Side-chain edits in a minibinder against YALI0D11125p

The target is YALI0D11125p from Yarrowia, with the sequence: MSFPTTPRINSGLLGDFYGKTVRIIGKVESQDGEIVNLDANGPVKVKSDGSDYVVGHFYEVVGKVEGSDQIVGLTATDFGENINPEQVKKLVGYCQKFPSVFGEA

The starting minibinder has the sequence: GVEEEVYELTAKNVGGGGDNKNFSKLLISILKSASKKPVKIIEDEKDPNIKRYEFQPDDKTKDTATLTIDKDGNITLKIKERKQ

All structures and changes in binding described here come from computation, and none has been measured.

1. The first variant, K25F/I30V, alters the binder's first helix, where Lys25 grazes target Phe79 and Ile30 rests against target Arg8, Leu91 and Phe102. The prediction is that binding stays about level, so the starting design remains the parent sequence. Binder Phe25 now packs against Phe79, while the shorter Val30 no longer reaches Leu91. A gain at one position may offset a loss at the other.

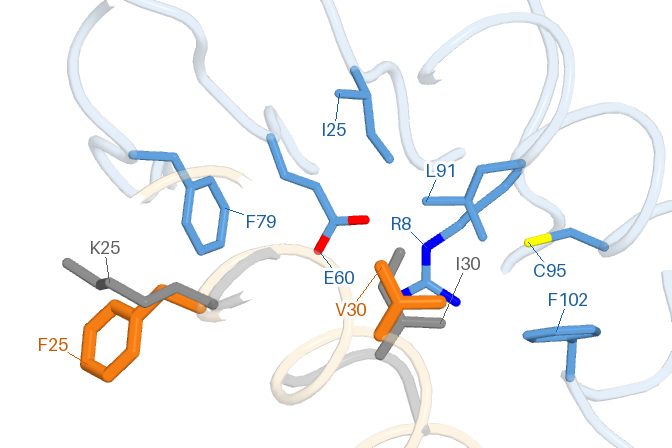
K25F/I30V, with old side chains in gray, new ones in orange, and target residues including Arg8, Phe79, Leu91 and Phe102 in blue. Dashes in these pictures mark polar contacts in a single prediction; the description keeps to bonds found in a majority of the models.

2. A11L/I79E changes binder Ala11, a loop residue against target Gln87, and Ile79, a fifth-strand residue against target Tyr94, Phe98 and Phe102. With these edits applied, binding is expected to fall. The binder shifts, its Leu11 meets target Lys90, and its Glu79 finds no steady partner. A carboxylate is probably a poor substitute for a hydrocarbon among aromatic rings, although the two effects cannot be separated.

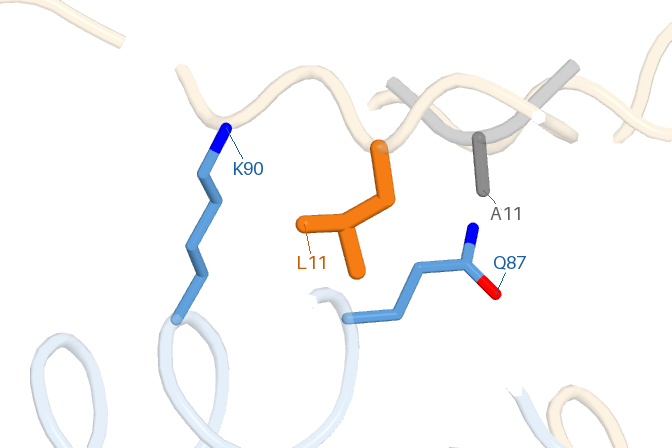
A11L beside target Gln87 and Lys90.

3. K25P/A65G replaces two marginal contacts, those of binder Lys25 with target Phe79 and of binder Ala65, in the fourth strand, with target Val101. The model indicates a weaker interface. Both new residues remain marginal, but binder Ala11 loses target Gln87 and binder Phe23 loses target Ile83. The cost plausibly lies in the fold, since proline disrupts helices and glycine loosens strands.

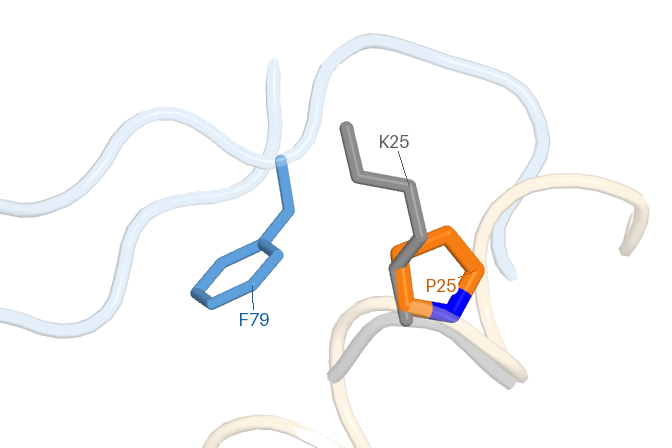
K25P beside target Phe79.

4. T10N/S33E alters binder Thr10, a loop residue without a lasting target contact, and Ser33, a helix residue that brushes target Arg8. The prediction here is stronger binding, and the variant becomes the parent sequence. Binder Asn10 makes a backbone hydrogen bond with target Gln87, and Glu33 forms salt bridges with target Arg8 and Arg23. Pairing with these arginines seems to outweigh repulsion from nearby target Glu60, though either edit may contribute to the gain.

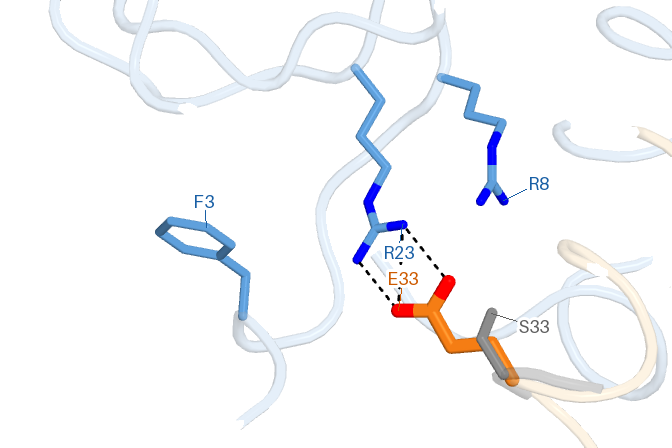
S33E with target Phe3, Arg8 and Arg23.

5. L31E/I79A changes binder Leu31, which touches target Phe102 from the helix, and Ile79, which lies against the aromatic patch containing that same ring. With both edits in place, predicted binding drops sharply. Neither new residue holds a target contact, and the binder moves. A new salt bridge from binder Glu81 to target Lys97 apparently cannot repay the lost nonpolar packing.

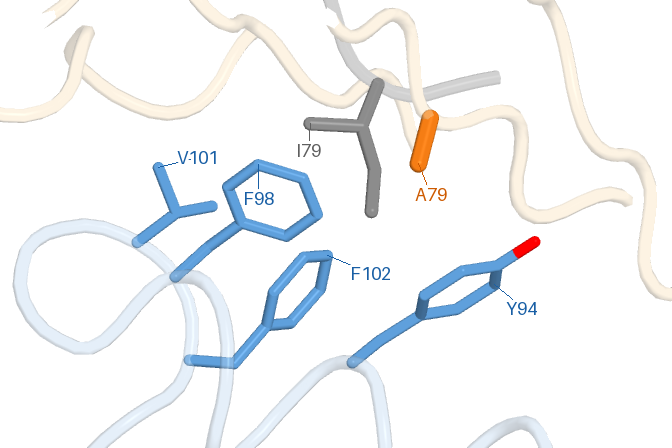
I79A with target Tyr94, Phe98, Val101 and Phe102.

6. L9G/K25I removes the side chain of binder Leu9, which reaches from a loop to target Lys90, Leu91 and Tyr94, and replaces Lys25 at the edge of target Phe79. According to the model, the interface weakens. Binder Ile25 packs against Phe79, but Gly9 has no steady contact, and neighbouring Tyr7 leaves target Lys97 and Phe98. The leucine may have helped to position the binder's first strand.

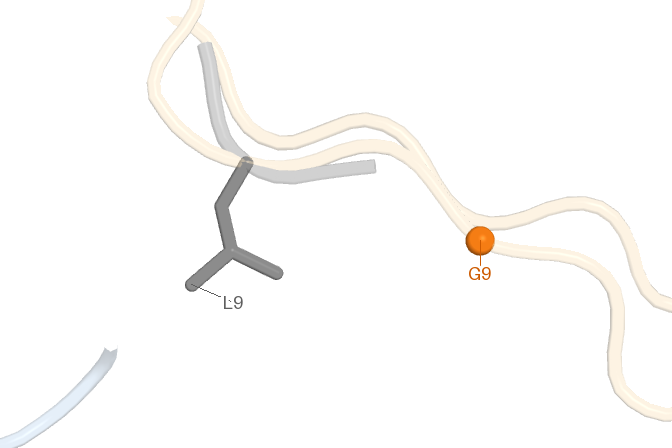
L9G, with the old binder superimposed on the new pose and no target residue near enough to draw.

7. L26M/A34L lengthens two side chains of the binder helix: Leu26, against target Ile25, Phe79 and Leu91, and Ala34, against target Phe102. The computed verdict is that binding goes down. Both positions keep their partners, while Met26 adds target Val88 and Leu34 adds target Gly103. The contacts therefore do not explain the decline; crowding or the cost of ordering a flexible methionine might.

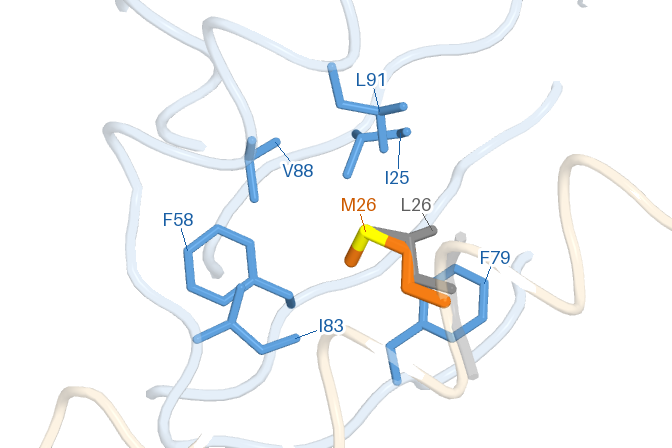
L26M among target Ile25, Phe58, Phe79, Ile83, Val88 and Leu91.

8. N22M/S29T also falls in the binder helix. Asn22 touches target Phe79, Gly80 and Ile83 and hydrogen-bonds to the backbone of target Glu81, while Ser29 lies against Phe79. Once the pair is introduced, binding is predicted to diminish. Binder Thr29 retains Phe79, and Met22 retains Phe79 and Ile83 but loses Gly80 and the hydrogen bond. Removing an amide that satisfies the target backbone is a likely cause.

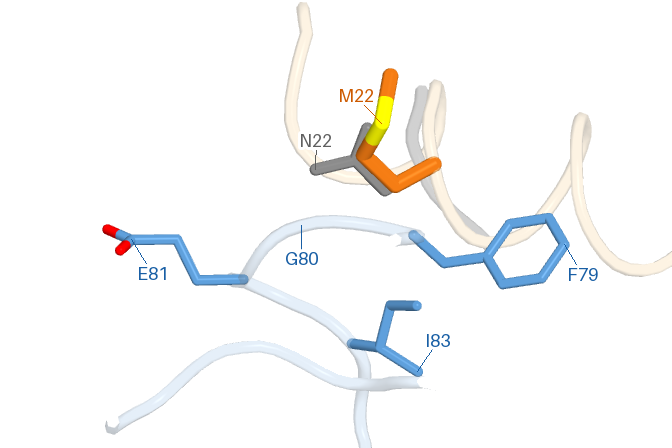
N22M with target Phe79, Gly80, Glu81 and Ile83.

9. L27N/I30D places polar groups at binder Leu27, which contacts target Leu91, and Ile30, which contacts target Arg8, Leu91 and Phe102. Modelling points to a much weaker interface. The binder can no longer be placed with confidence, so its contacts are unknown. Burying an amide and a charge against a largely nonpolar surface is probably too costly, even with an arginine nearby.

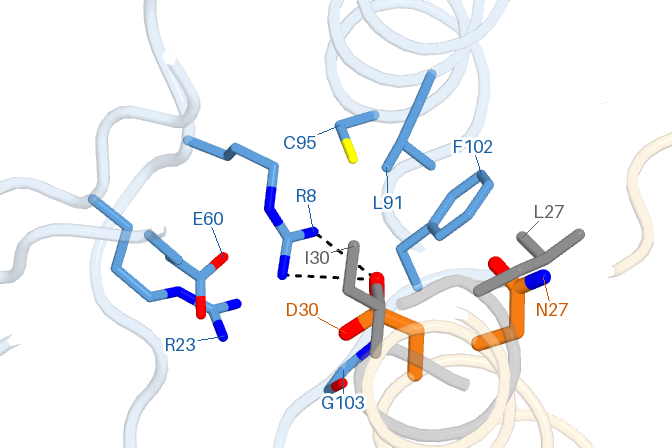
L27N/I30D with target residues including Arg8, Arg23, Leu91 and Phe102.

10. L9G/F23P changes binder Leu9, against target Lys90, Leu91 and Tyr94, together with Phe23, which meets target Ile83 and Gln87 from early in the helix. The prediction is a steep fall in binding. No reliable bound arrangement emerges. Two large hydrophobic side chains disappear together, which presumably leaves this end of the interface unsupported, and proline may also distort the backbone.

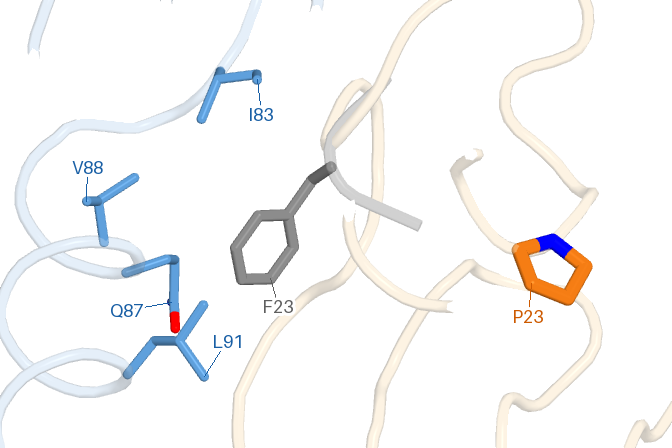
F23P, with the variant superimposed on the earlier design's pose, beside target Ile83, Gln87, Val88 and Leu91.

11. L26N/A65L replaces binder Leu26, seated on target Ile25, Phe79 and Leu91, and Ala65, which only skims target Val101. With these substitutions, expected binding is greatly reduced. The model offers no trustworthy placement from which to read contacts. Asparagine is close to leucine in size but seems too polar for this site, and the added bulk at binder position 65 may carry its own penalty.

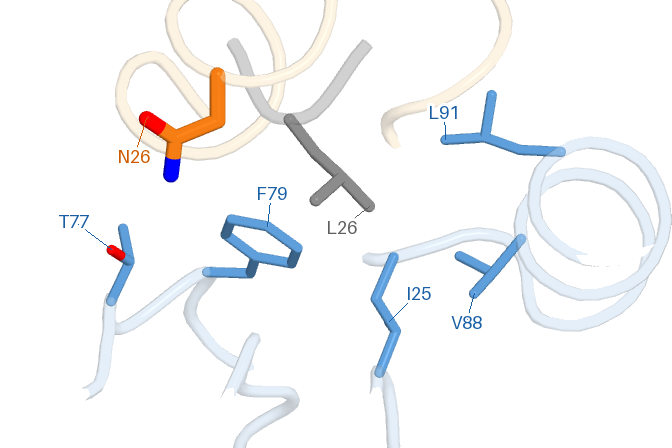
L26N among target Ile25, Thr77, Phe79, Val88 and Leu91.

12. E8F/G18K alters binder Glu8, which makes backbone hydrogen bonds from the first strand to target Lys90 and Tyr94, and Gly18, a loop residue with no steady partner. The model finds the interface strengthened, and this variant becomes the parent sequence. Binder Phe8 packs against target Gln87 and Lys90, and Lys18 lies along target Asn82, Ile83 and Asn84. The strand also rearranges its contacts: binder Tyr7 gives up target Tyr94, Lys97 and Phe98, while binder Glu4 hydrogen-bonds to Tyr94 and forms a salt bridge with Lys97. The benefit could come from the strand, the loop or both.

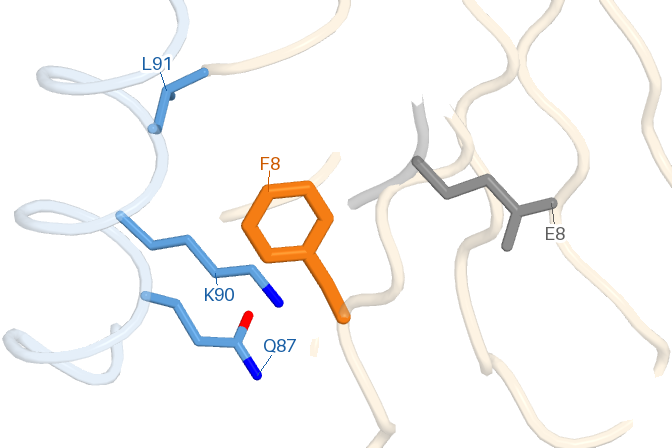
E8F, with the old binder superimposed on the new pose, beside target Gln87, Lys90 and Leu91.

13. N10K/K62V changes two binder loop residues, Asn10 and Lys62, neither of which steadily touches the target in the current parent sequence. For this pair, the prediction is lower binding. Binder Lys10 stays unengaged, and Val62 gains target Ser100 and Val101. However, binder Glu4 loses target Tyr94 and binder Ile79 loses target Phe102, suggesting that a peripheral contact comes at the expense of more useful ones.

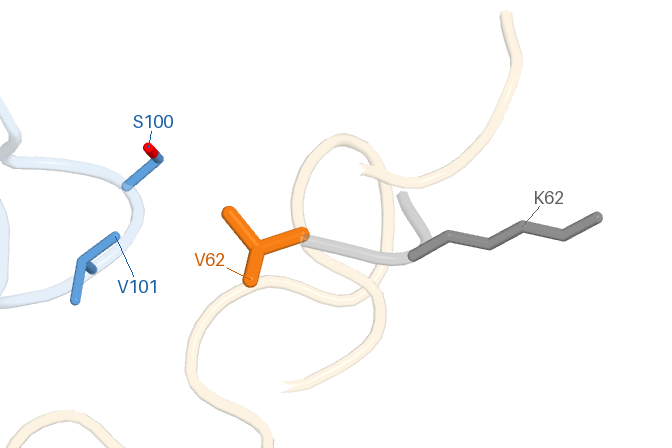
K62V beside target Ser100 and Val101.

14. F23P/A34P puts two prolines in the binder helix, replacing Phe23, now against target Ile83, Gln87, Val88 and Leu91, and Ala34, against target Phe102. With both applied, binding is predicted to be far weaker. The binder shifts, leaving Pro23 just grazing Gln87 and Pro34 just grazing target Val101, and binder Asn22 loses its hydrogen bond to target Glu81. Lost aromatic packing and a disturbed helix probably act together.

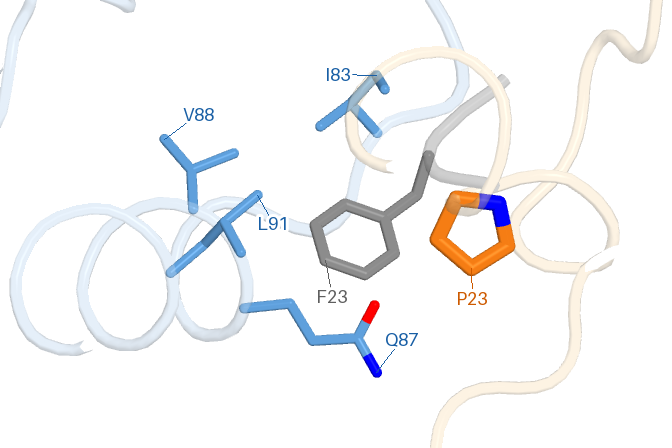
F23P with target Ile83, Gln87, Val88 and Leu91.

15. N10K/A65L combines edits at binder Asn10, which lacks a steady contact, and Ala65, at the fringe of target Val101. The model indicates a severely weakened interface. Binder Lys10 remains free and Leu65 packs against Val101, but Glu4 loses its links to target Tyr94 and Lys97. The penalty exceeds that of N10K/K62V, which casts suspicion on the leucine without isolating it.

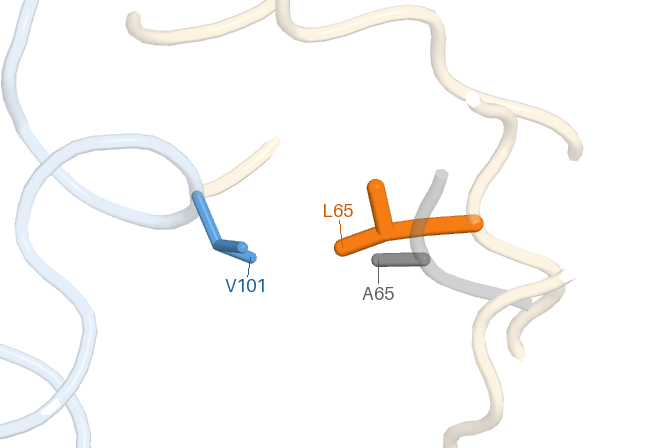
A65L beside target Val101.

16. F8E/A65L returns binder Phe8, packed against target Gln87 and Lys90, to glutamate and enlarges Ala65, which lightly touches target Val101. The computed result is a large decrease in binding. Binder Glu8 regains a backbone hydrogen bond to target Tyr94, and Leu65 reaches target Val101 and Phe102, but Glu4 again loses target Tyr94 and Lys97. Every variant carrying A65L fares much worse, so bulk here may disturb the binder's fold or seating, although the edit never appears alone.

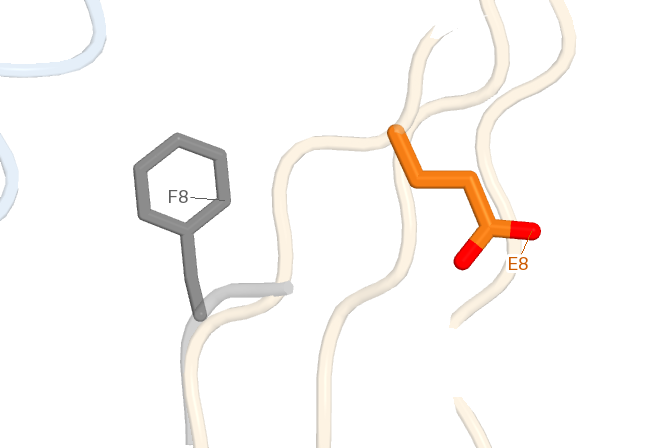
F8E, with the old binder superimposed on the new pose and no target residue within drawing range.

The best design overall is variant 12, which carries E8F/T10N/G18K/S33E relative to the start. It has a confidently modelled interface and is predicted to bind far better than the starting design. Its sequence is: GVEEEVYFLNAKNVGGGKDNKNFSKLLISILKEASKKPVKIIEDEKDPNIKRYEFQPDDKTKDTATLTIDKDGNITLKIKERKQ

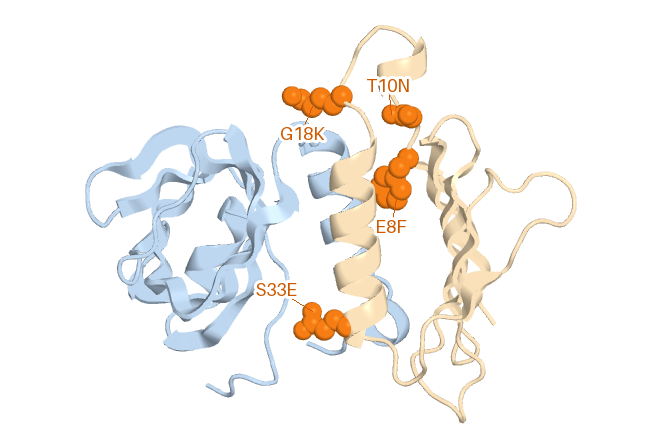
The final complex, with the target in pale blue, the binder in pale orange, and side chains that differ from the start as orange spheres.

Against this target, the predictions favor a hydrophobic helix face. Binder Phe23, Leu26, Leu27, Ile30, Leu31 and Ala34 together cover target Ile25, Phe79, Ile83, Leu91 and Phe102, while binder Leu77 and Ile79 extend the nonpolar surface over target Phe98 and Phe102.

Around that core, the favored polar groups have specific partners: an amide at binder position 22 for the backbone of target Glu81, a carboxylate at 33 for target Arg8 and Arg23, and another at 4 for target Tyr94 and Lys97. An aromatic ring at binder position 8 and a long lysine at 18 are favored as a pair, just as the evidence for Glu33 is shared with Asn10.

The predictions disfavor polar or charged replacements in the hydrophobic core, proline in the helix, glycine at binder position 9 and leucine at 65, although each judgement rests on paired edits. Additional contacts alone are a poor guide, since several larger side chains touch more of the target in variants whose predicted binding falls.